The binder covers an exposed β-sheet edge on the CI repressor, together with a hydrophobic patch on the sheet's face and the charged loops around it. All structures and outcomes here are computed predictions, with no binding measured.

Target sequence: MTSDEFSSAAIALLRSAVGWQTAISKTLAVESRTVRRWLKDNETPPWVDARLAELIGAREISPWPRDEWLIGDSVAEDGRAREYIVHLMPPRFVARIVSLDENGLPDASEQPADVLSGVVYGANSETVLCEIDWIDEVPAGQMTALLEAACDAIDRA

Starting minibinder sequence: MKRRKRLPYETFYFRNFKNPDTALEVAEAMRLLAKKAGEDARVRFEVDEEDKELIITIQDEDD

Co-folded model of the target and the binder:
Amino acid sequence: MTSDEFSSAAIALLRSAVGWQTAISKTLAVESRTVRRWLKDNETPPWVDARLAELIGAREISPWPRDEWLIGDSVAEDGRAREYIVHLMPPRFVARIVSLDENGLPDASEQPADVLSGVVYGANSETVLCEIDWIDEVPAGQMTALLEAACDAIDRA
Amino acid sequence: MKRRKRLPYETFYFRNFKNPDTALEVAEAMRLLAKKAGEDARVRFEVDEEDKELIITIQDEDD
């Protein structure tokens, strides 16, 4: 696998990007420096590829399915309830969910800066995403697909 | 940088999660966002197992 394929597979298996290199090294019974070497070389040994495929396959029978998207709300200092979606797999992000009125505009009570400060998506829904905070770097070619997937996740909730 | 939705005492309520490890993933995400915003913030989380609710609280480090 390439570094990108390996890191994506490892993070997906671990269900966490936090300390994932140390965690995957323990899972594979290798030193953390060995994992860093594979990342530098942009290639994992074939036995690593096979082992990750085996572990991922075994996980699929778990009673605990992976949460990719999480939707929640908060109460801001001004007393307003706000709704958010979180993408829990790289590239991770948090975005605010804003409802559109019958004219396709945010509610008049929304602050224009809050709506205009981010990318607005929602071509096929009554909602849009704004105030988008990226945690991980996003390849330019993936942003639209990710935000459309977020909208699909909102619609299924 | 604008510091709307100021820490401390902002509390987030996430619902419909299925994996008990999700709390750690969300807490780390919120911590990283606070760090990128230039906040010295502490992120606490609680899981209400009866209601399947994840409660995330972002606080100033001094609290």

The binder's first strand pairs with the backbone of target Ile71 and Asp73, while its helix runs from target Asp67 past Leu88 to Ile135. Each round makes replacements in the parent, the best binder so far.

## Round 1

Asparagine 19 changes to serine, leucine 24 to tyrosine and alanine 37 to leucine. Only Asn19 has a steady contact, a backbone hydrogen bond to target Asp67.

Predicted affinity rises, and all three carry forward. The pose shifts: Ser19 keeps the bond, Tyr24 lies against target Arg15 and Ser16, and Leu37 grazes target Asp133. The wider footprint may explain the gain.

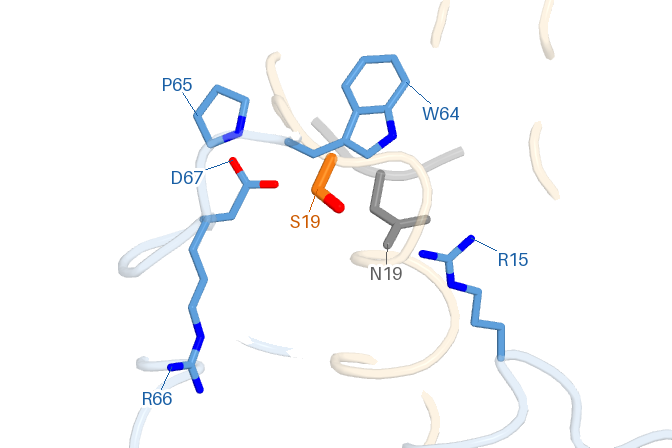
Asparagine 19 (old side chain, gray) to serine (new, orange), near target Trp64 and Asp67 (blue). These views use one predicted model apiece and draw its polar contacts as dashes; a bond that most other predictions lack is treated as absent in the text.

## Round 2

Glutamate 10, hydrogen-bonded to target Ser74, changes to arginine. Phenylalanine 14, seated on target Leu70, Ile71, Gly72 and Val86, changes to asparagine.

The variant scores below the parent. Arg10 forms a salt bridge with target Glu77, and Asn14 bonds to the target's Ile71 backbone, but these probably cannot repay the lost hydrophobic packing.

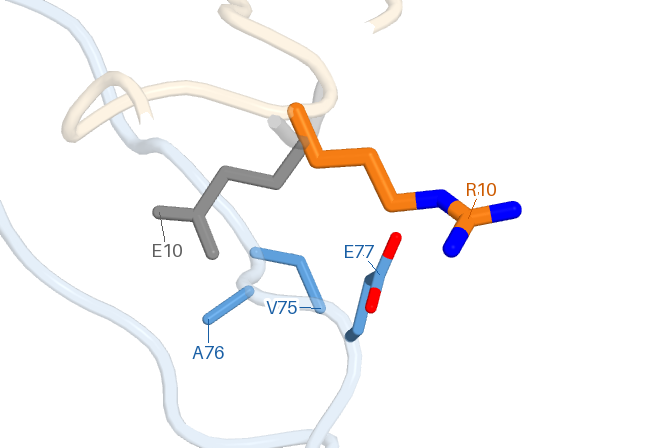
Glutamate 10 to arginine, near target Val75, Ala76 and Glu77.

## Round 3

The replacements are phenylalanine 17 to glutamine, threonine 22 to serine and tyrosine 24 to glutamate. On the target, Phe17 grazes Asp67 and Leu70, Thr22 bonds to Asp67, and Tyr24 meets Arg15 and Ser16.

A large predicted loss follows, with no reliable placement of the binder. Each replacement removes nonpolar surface, possibly weakening the fold or interface.

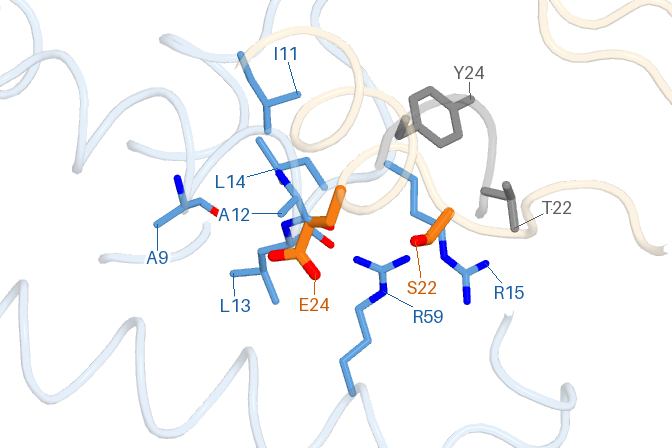
Threonine 22 to serine and tyrosine 24 to glutamate, overlaid on the parent's pose near target Leu14 and Arg15.

## Round 4

Tyrosine 13, backbone-paired with target Asp73, changes to alanine, and alanine 29, just reaching target Ile135, to tyrosine.

This design is inferior by the score. The pairing survives and Tyr29 meets target Val86, Arg92 and Ile135, but the pose shifts and binder Val26 leaves target Leu88. The bulky ring may displace the helix.

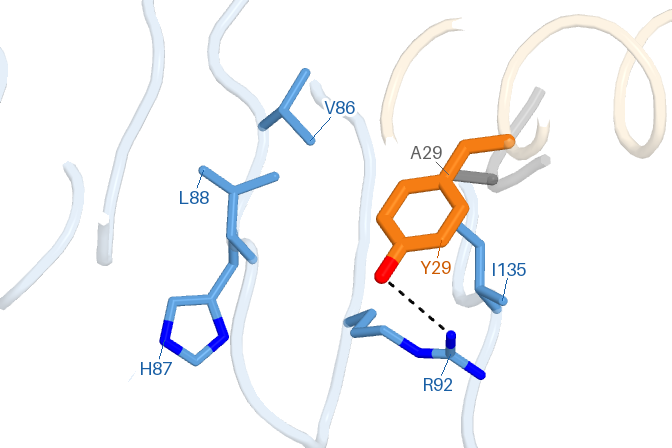
Alanine 29 to tyrosine, near target Val86, Arg92 and Ile135.

## Round 5

Proline 8 and tyrosine 9 change to lysine, and phenylalanine 17 to isoleucine. Pro8 brushes target Arg82 and Tyr84, Phe17 brushes target Asp67 and Leu70, and Tyr9 has no steady partner.

The variant scores above the parent and succeeds it. Lys9 pairs its backbone with target Glu77, plausibly extending the shared sheet. Ile17 keeps the light contacts, and binder Thr22 gains target Leu70.

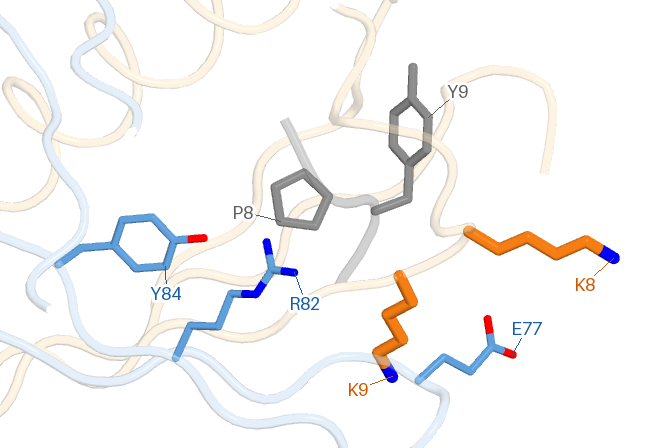
Proline 8 and tyrosine 9 to lysine, near target Glu77, Arg82 and Tyr84.

## Round 6

Leucine 7, grazing target Asp78, changes to phenylalanine, and tyrosine 13, paired with target Asp73, to histidine.

Predicted affinity falls. Phe7 finds no steady partner, while His13 keeps the pairing. Tyrosine may support the strand better than histidine or alanine, but the contacts give no clear explanation.

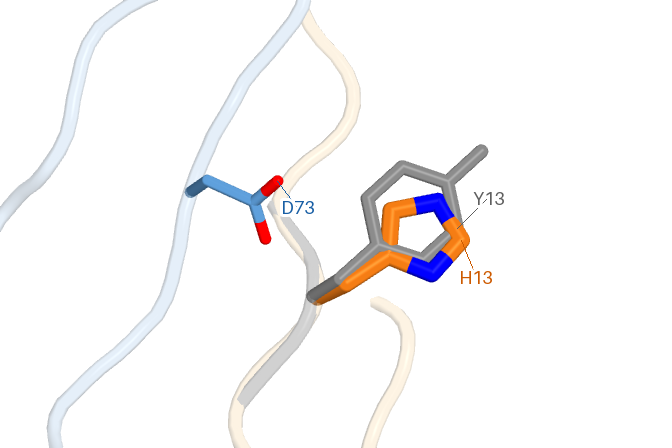
Tyrosine 13 to histidine, beside target Asp73.

## Round 7

Methionine 1 changes to glutamine, arginine 4 to tryptophan and aspartate 21 to glutamate. Only Asp21 has a steady partner, target Arg15.

The result is a predicted gain and a new parent. Glu21 lacks that contact, and Trp4 skims target Tyr84 and Asp133. Binder Glu25 gains a salt bridge with target Arg66, so the benefit may be indirect.

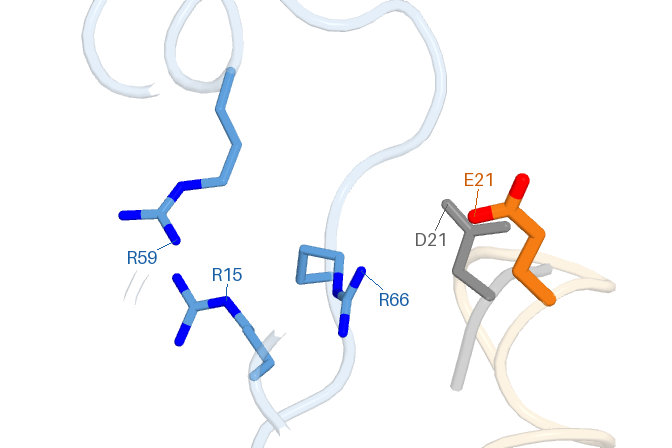
Aspartate 21 to glutamate, near target Arg15, Arg59 and Arg66.

## Round 8

Arginine 3, brushing target Asp133, changes to histidine, and alanine 29, brushing target Arg92 and Ile135, to lysine.

The design scores far below the parent. His3 has no steady contact, binder Leu33 leaves target Asp133, and binder Lys36 loses its bond to target Trp134. A long, positive lysine beside target Arg92 may unseat the helix.

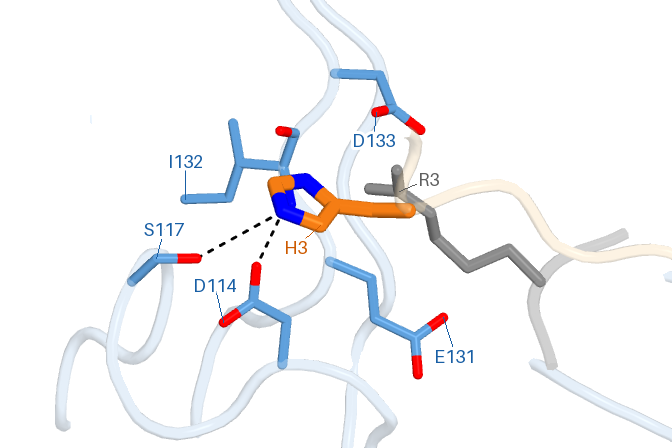
Arginine 3 to histidine, near target Glu131 and Asp133.

## Round 9

The replacements are tyrosine 13 to histidine, lysine 18 to arginine and glutamate 28 to aspartate. Tyr13 pairs with target Asp73, Lys18 rests on target Pro65 and Asp67, and Glu28 has no steady partner.

Predicted affinity falls sharply, although Arg18 adds a salt bridge with target Asp67. Contacts explain little here; His13 or aspartate's low helix propensity may be responsible.

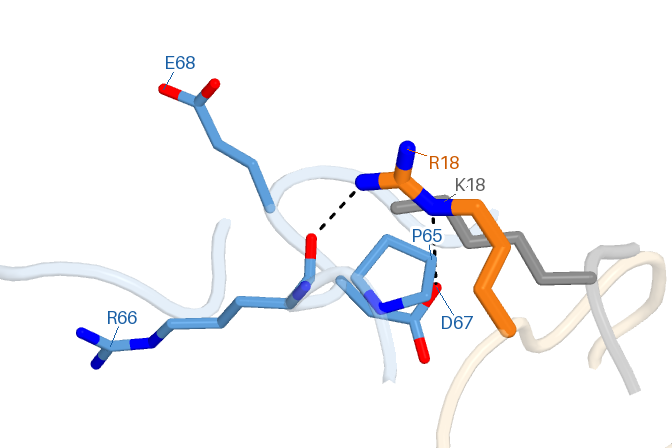
Lysine 18 to arginine, near target Pro65 through Glu68.

## Round 10

Glutamate 10 changes to lysine, lysine 18 to arginine and glutamate 25 to glutamine. The old residues bond to target Ser74, Asp67 and Arg66, respectively.

The score is essentially unchanged, and the parent stays. Lys10 bonds to target Tyr84 and Arg18 to the target's Arg66 backbone, perhaps offsetting the lost salt bridge and reduced strand pairing.

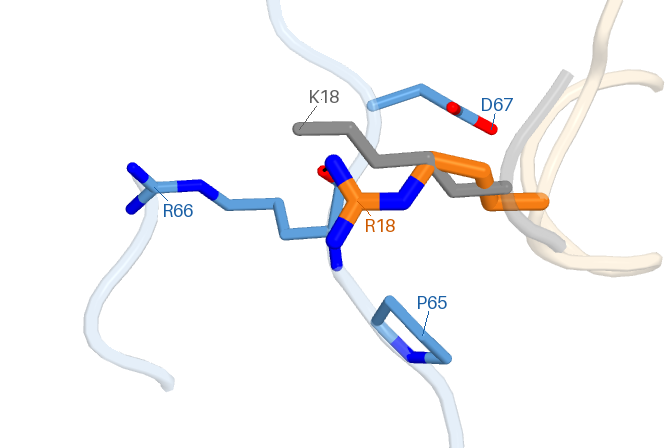
Lysine 18 to arginine, near target Pro65, Arg66 and Asp67.

## Round 11

Glutamate 25, salt-bridged to target Arg66, changes to aspartate, and alanine 34, without steady contact, to phenylalanine.

Superior by the score, this variant becomes the parent. The shorter Asp25 keeps the bridge and also nestles against Arg66, whose backbone now bonds to binder Lys18. A closer fit to this loop may help, though Phe34, still off the interface, could act through the fold.

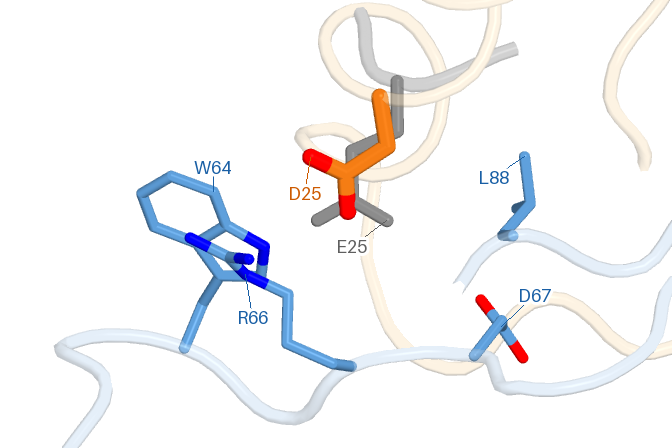
Glutamate 25 to aspartate, near target Arg66 and Asp67.

## Round 12

Glutamate 10 changes to isoleucine, phenylalanine 14 to tryptophan and leucine 32 to glutamate. On the target, the old residues cover Ser74 and Ala76, the Leu70 patch, and Ile135, respectively.

The predicted loss is large. Trp14 reaches more of the sheet, but the pose shifts, Ile10 lacks the Ser74 hydrogen bond, and Glu32 only skims Ile135. Crowding and charge beside a hydrophobic surface are plausible causes.

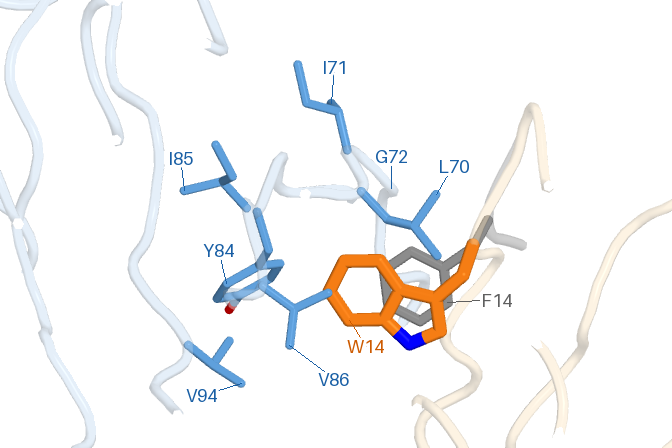
Phenylalanine 14 to tryptophan, near target Leu70, Tyr84 and Val86.

## Round 13

Lysine 18 changes to arginine and threonine 22 to aspartate. Both old residues bond to target Asp67.

This variant is far inferior by the score, and both bonds disappear. Since Arg18 also appears in a neutral round, repulsion between Asp22 and target Asp67 seems the likelier cause.

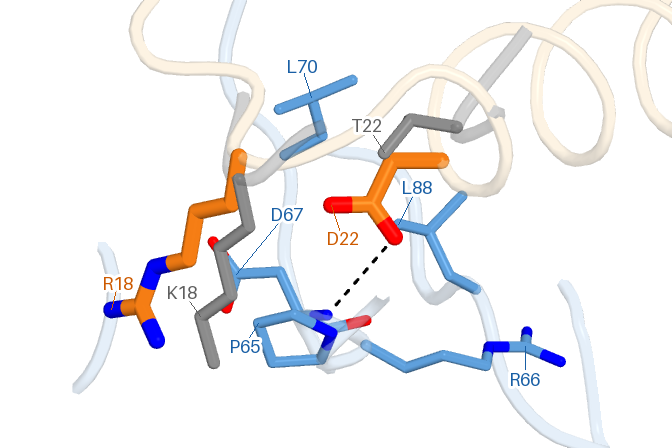
Lysine 18 to arginine and threonine 22 to aspartate, near target Arg66, Asp67 and Leu70.

## Round 14

Arginine 42 changes to glutamate, arginine 44 to threonine and leucine 54 to valine. Only Leu54 reaches the target, lightly, at Leu70.

Predicted affinity holds about level, and the parent is retained. None of the new residues makes steady contact, suggesting that these positions contribute little directly.

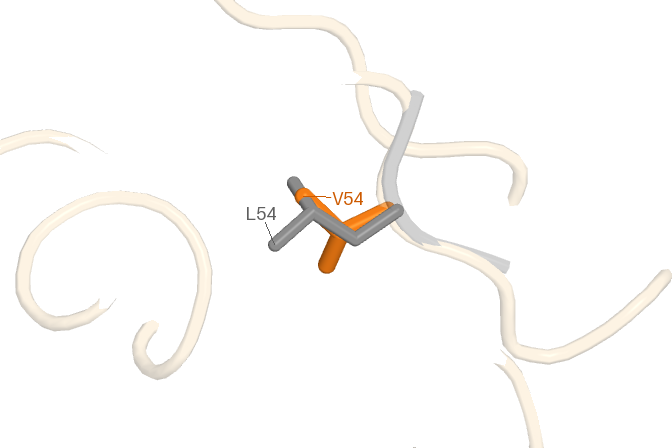
Leucine 54 to valine, with no target residue close enough to show.

## Round 15

The replacements are isoleucine 17 to glycine, serine 19 to glutamate and leucine 33 to phenylalanine. On the target, Ile17 grazes Asp67 and Leu70, Ser19 meets Trp64 and Pro65, and Leu33 covers Asp133 and Ile135.

Predicted affinity falls steeply, and no dependable pose emerges. Glycine may loosen the loop, or the larger side chains may fit poorly.

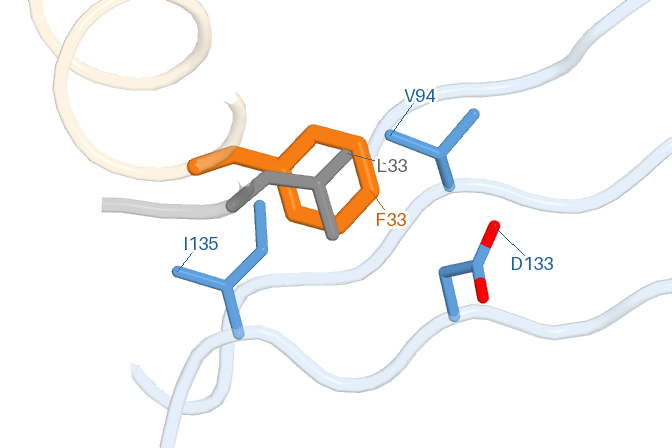
Leucine 33 to phenylalanine, overlaid on the parent's pose near target Val94, Asp133 and Ile135.

## Round 16

Glutamate 10, bonded to target Ser74, changes to alanine, and phenylalanine 12, against target Ser74 and Tyr84, to tyrosine.

The variant scores below the parent. Tyr12 keeps both partners, but Ala10 has none, the pose shifts, and binder Lys9 unpairs from target Glu77. The strand may be less well anchored.

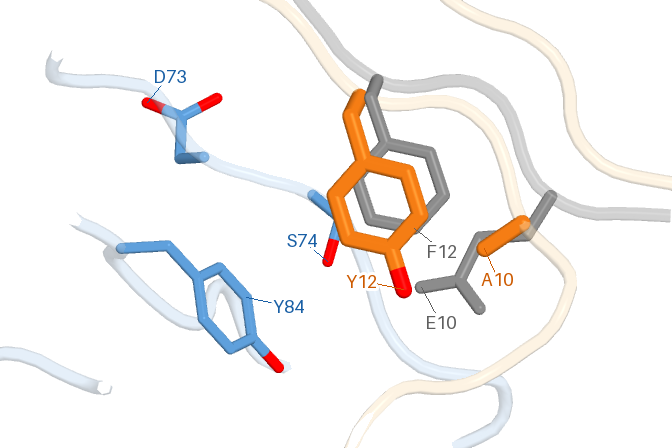
Glutamate 10 to alanine and phenylalanine 12 to tyrosine, near target Ser74 and Tyr84.

## What the target favors

The best design comes from round 11 and scores far above the start, combining the replacements of rounds 1, 5, 7 and 11.

Final sequence: QKRWKRLKKETFYFRNIKSPETAYDVAEAMRLLFKKLGEDARVRFEVDEEDKELIITIQDEDD

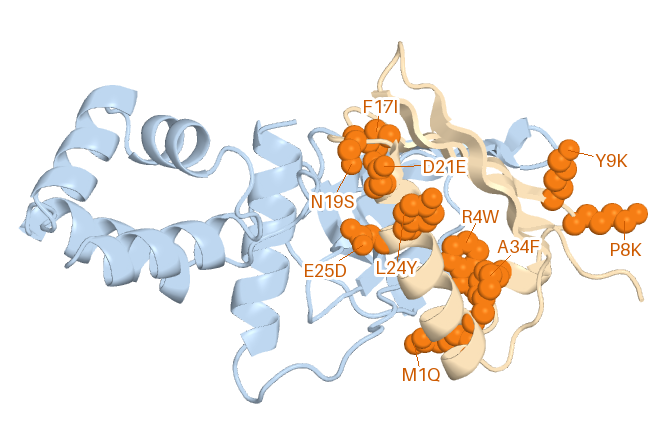
The final complex, with the target pale blue, the binder pale orange and side chains changed from the start as orange spheres.

The predictions favor a binder strand whose positions 9, 11, 13 and 15 pair with the backbone of target Glu77, Val75, Asp73 and Ile71. They support a long polar side chain at 10, tyrosine at 13, and phenylalanines at 12 and 14 covering the sheet.

At the target's Trp64–Asp67 loop, they favor binder Lys18, a small polar residue at 19, threonine at 22 for target Asp67 and aspartate at 25 for target Arg66, with 17 kept hydrophobic. The helix does best with Val26 on target Leu88, Leu32 and Leu33 on target Ile135, and Lys36 bonded to the target's Trp134 backbone.

Because replacements come in groups, individual preferences remain inferences. With that caution, the predictions argue against a polar or oversized side chain at binder position 14, bulk at 29, and negative charge at 22 or 32.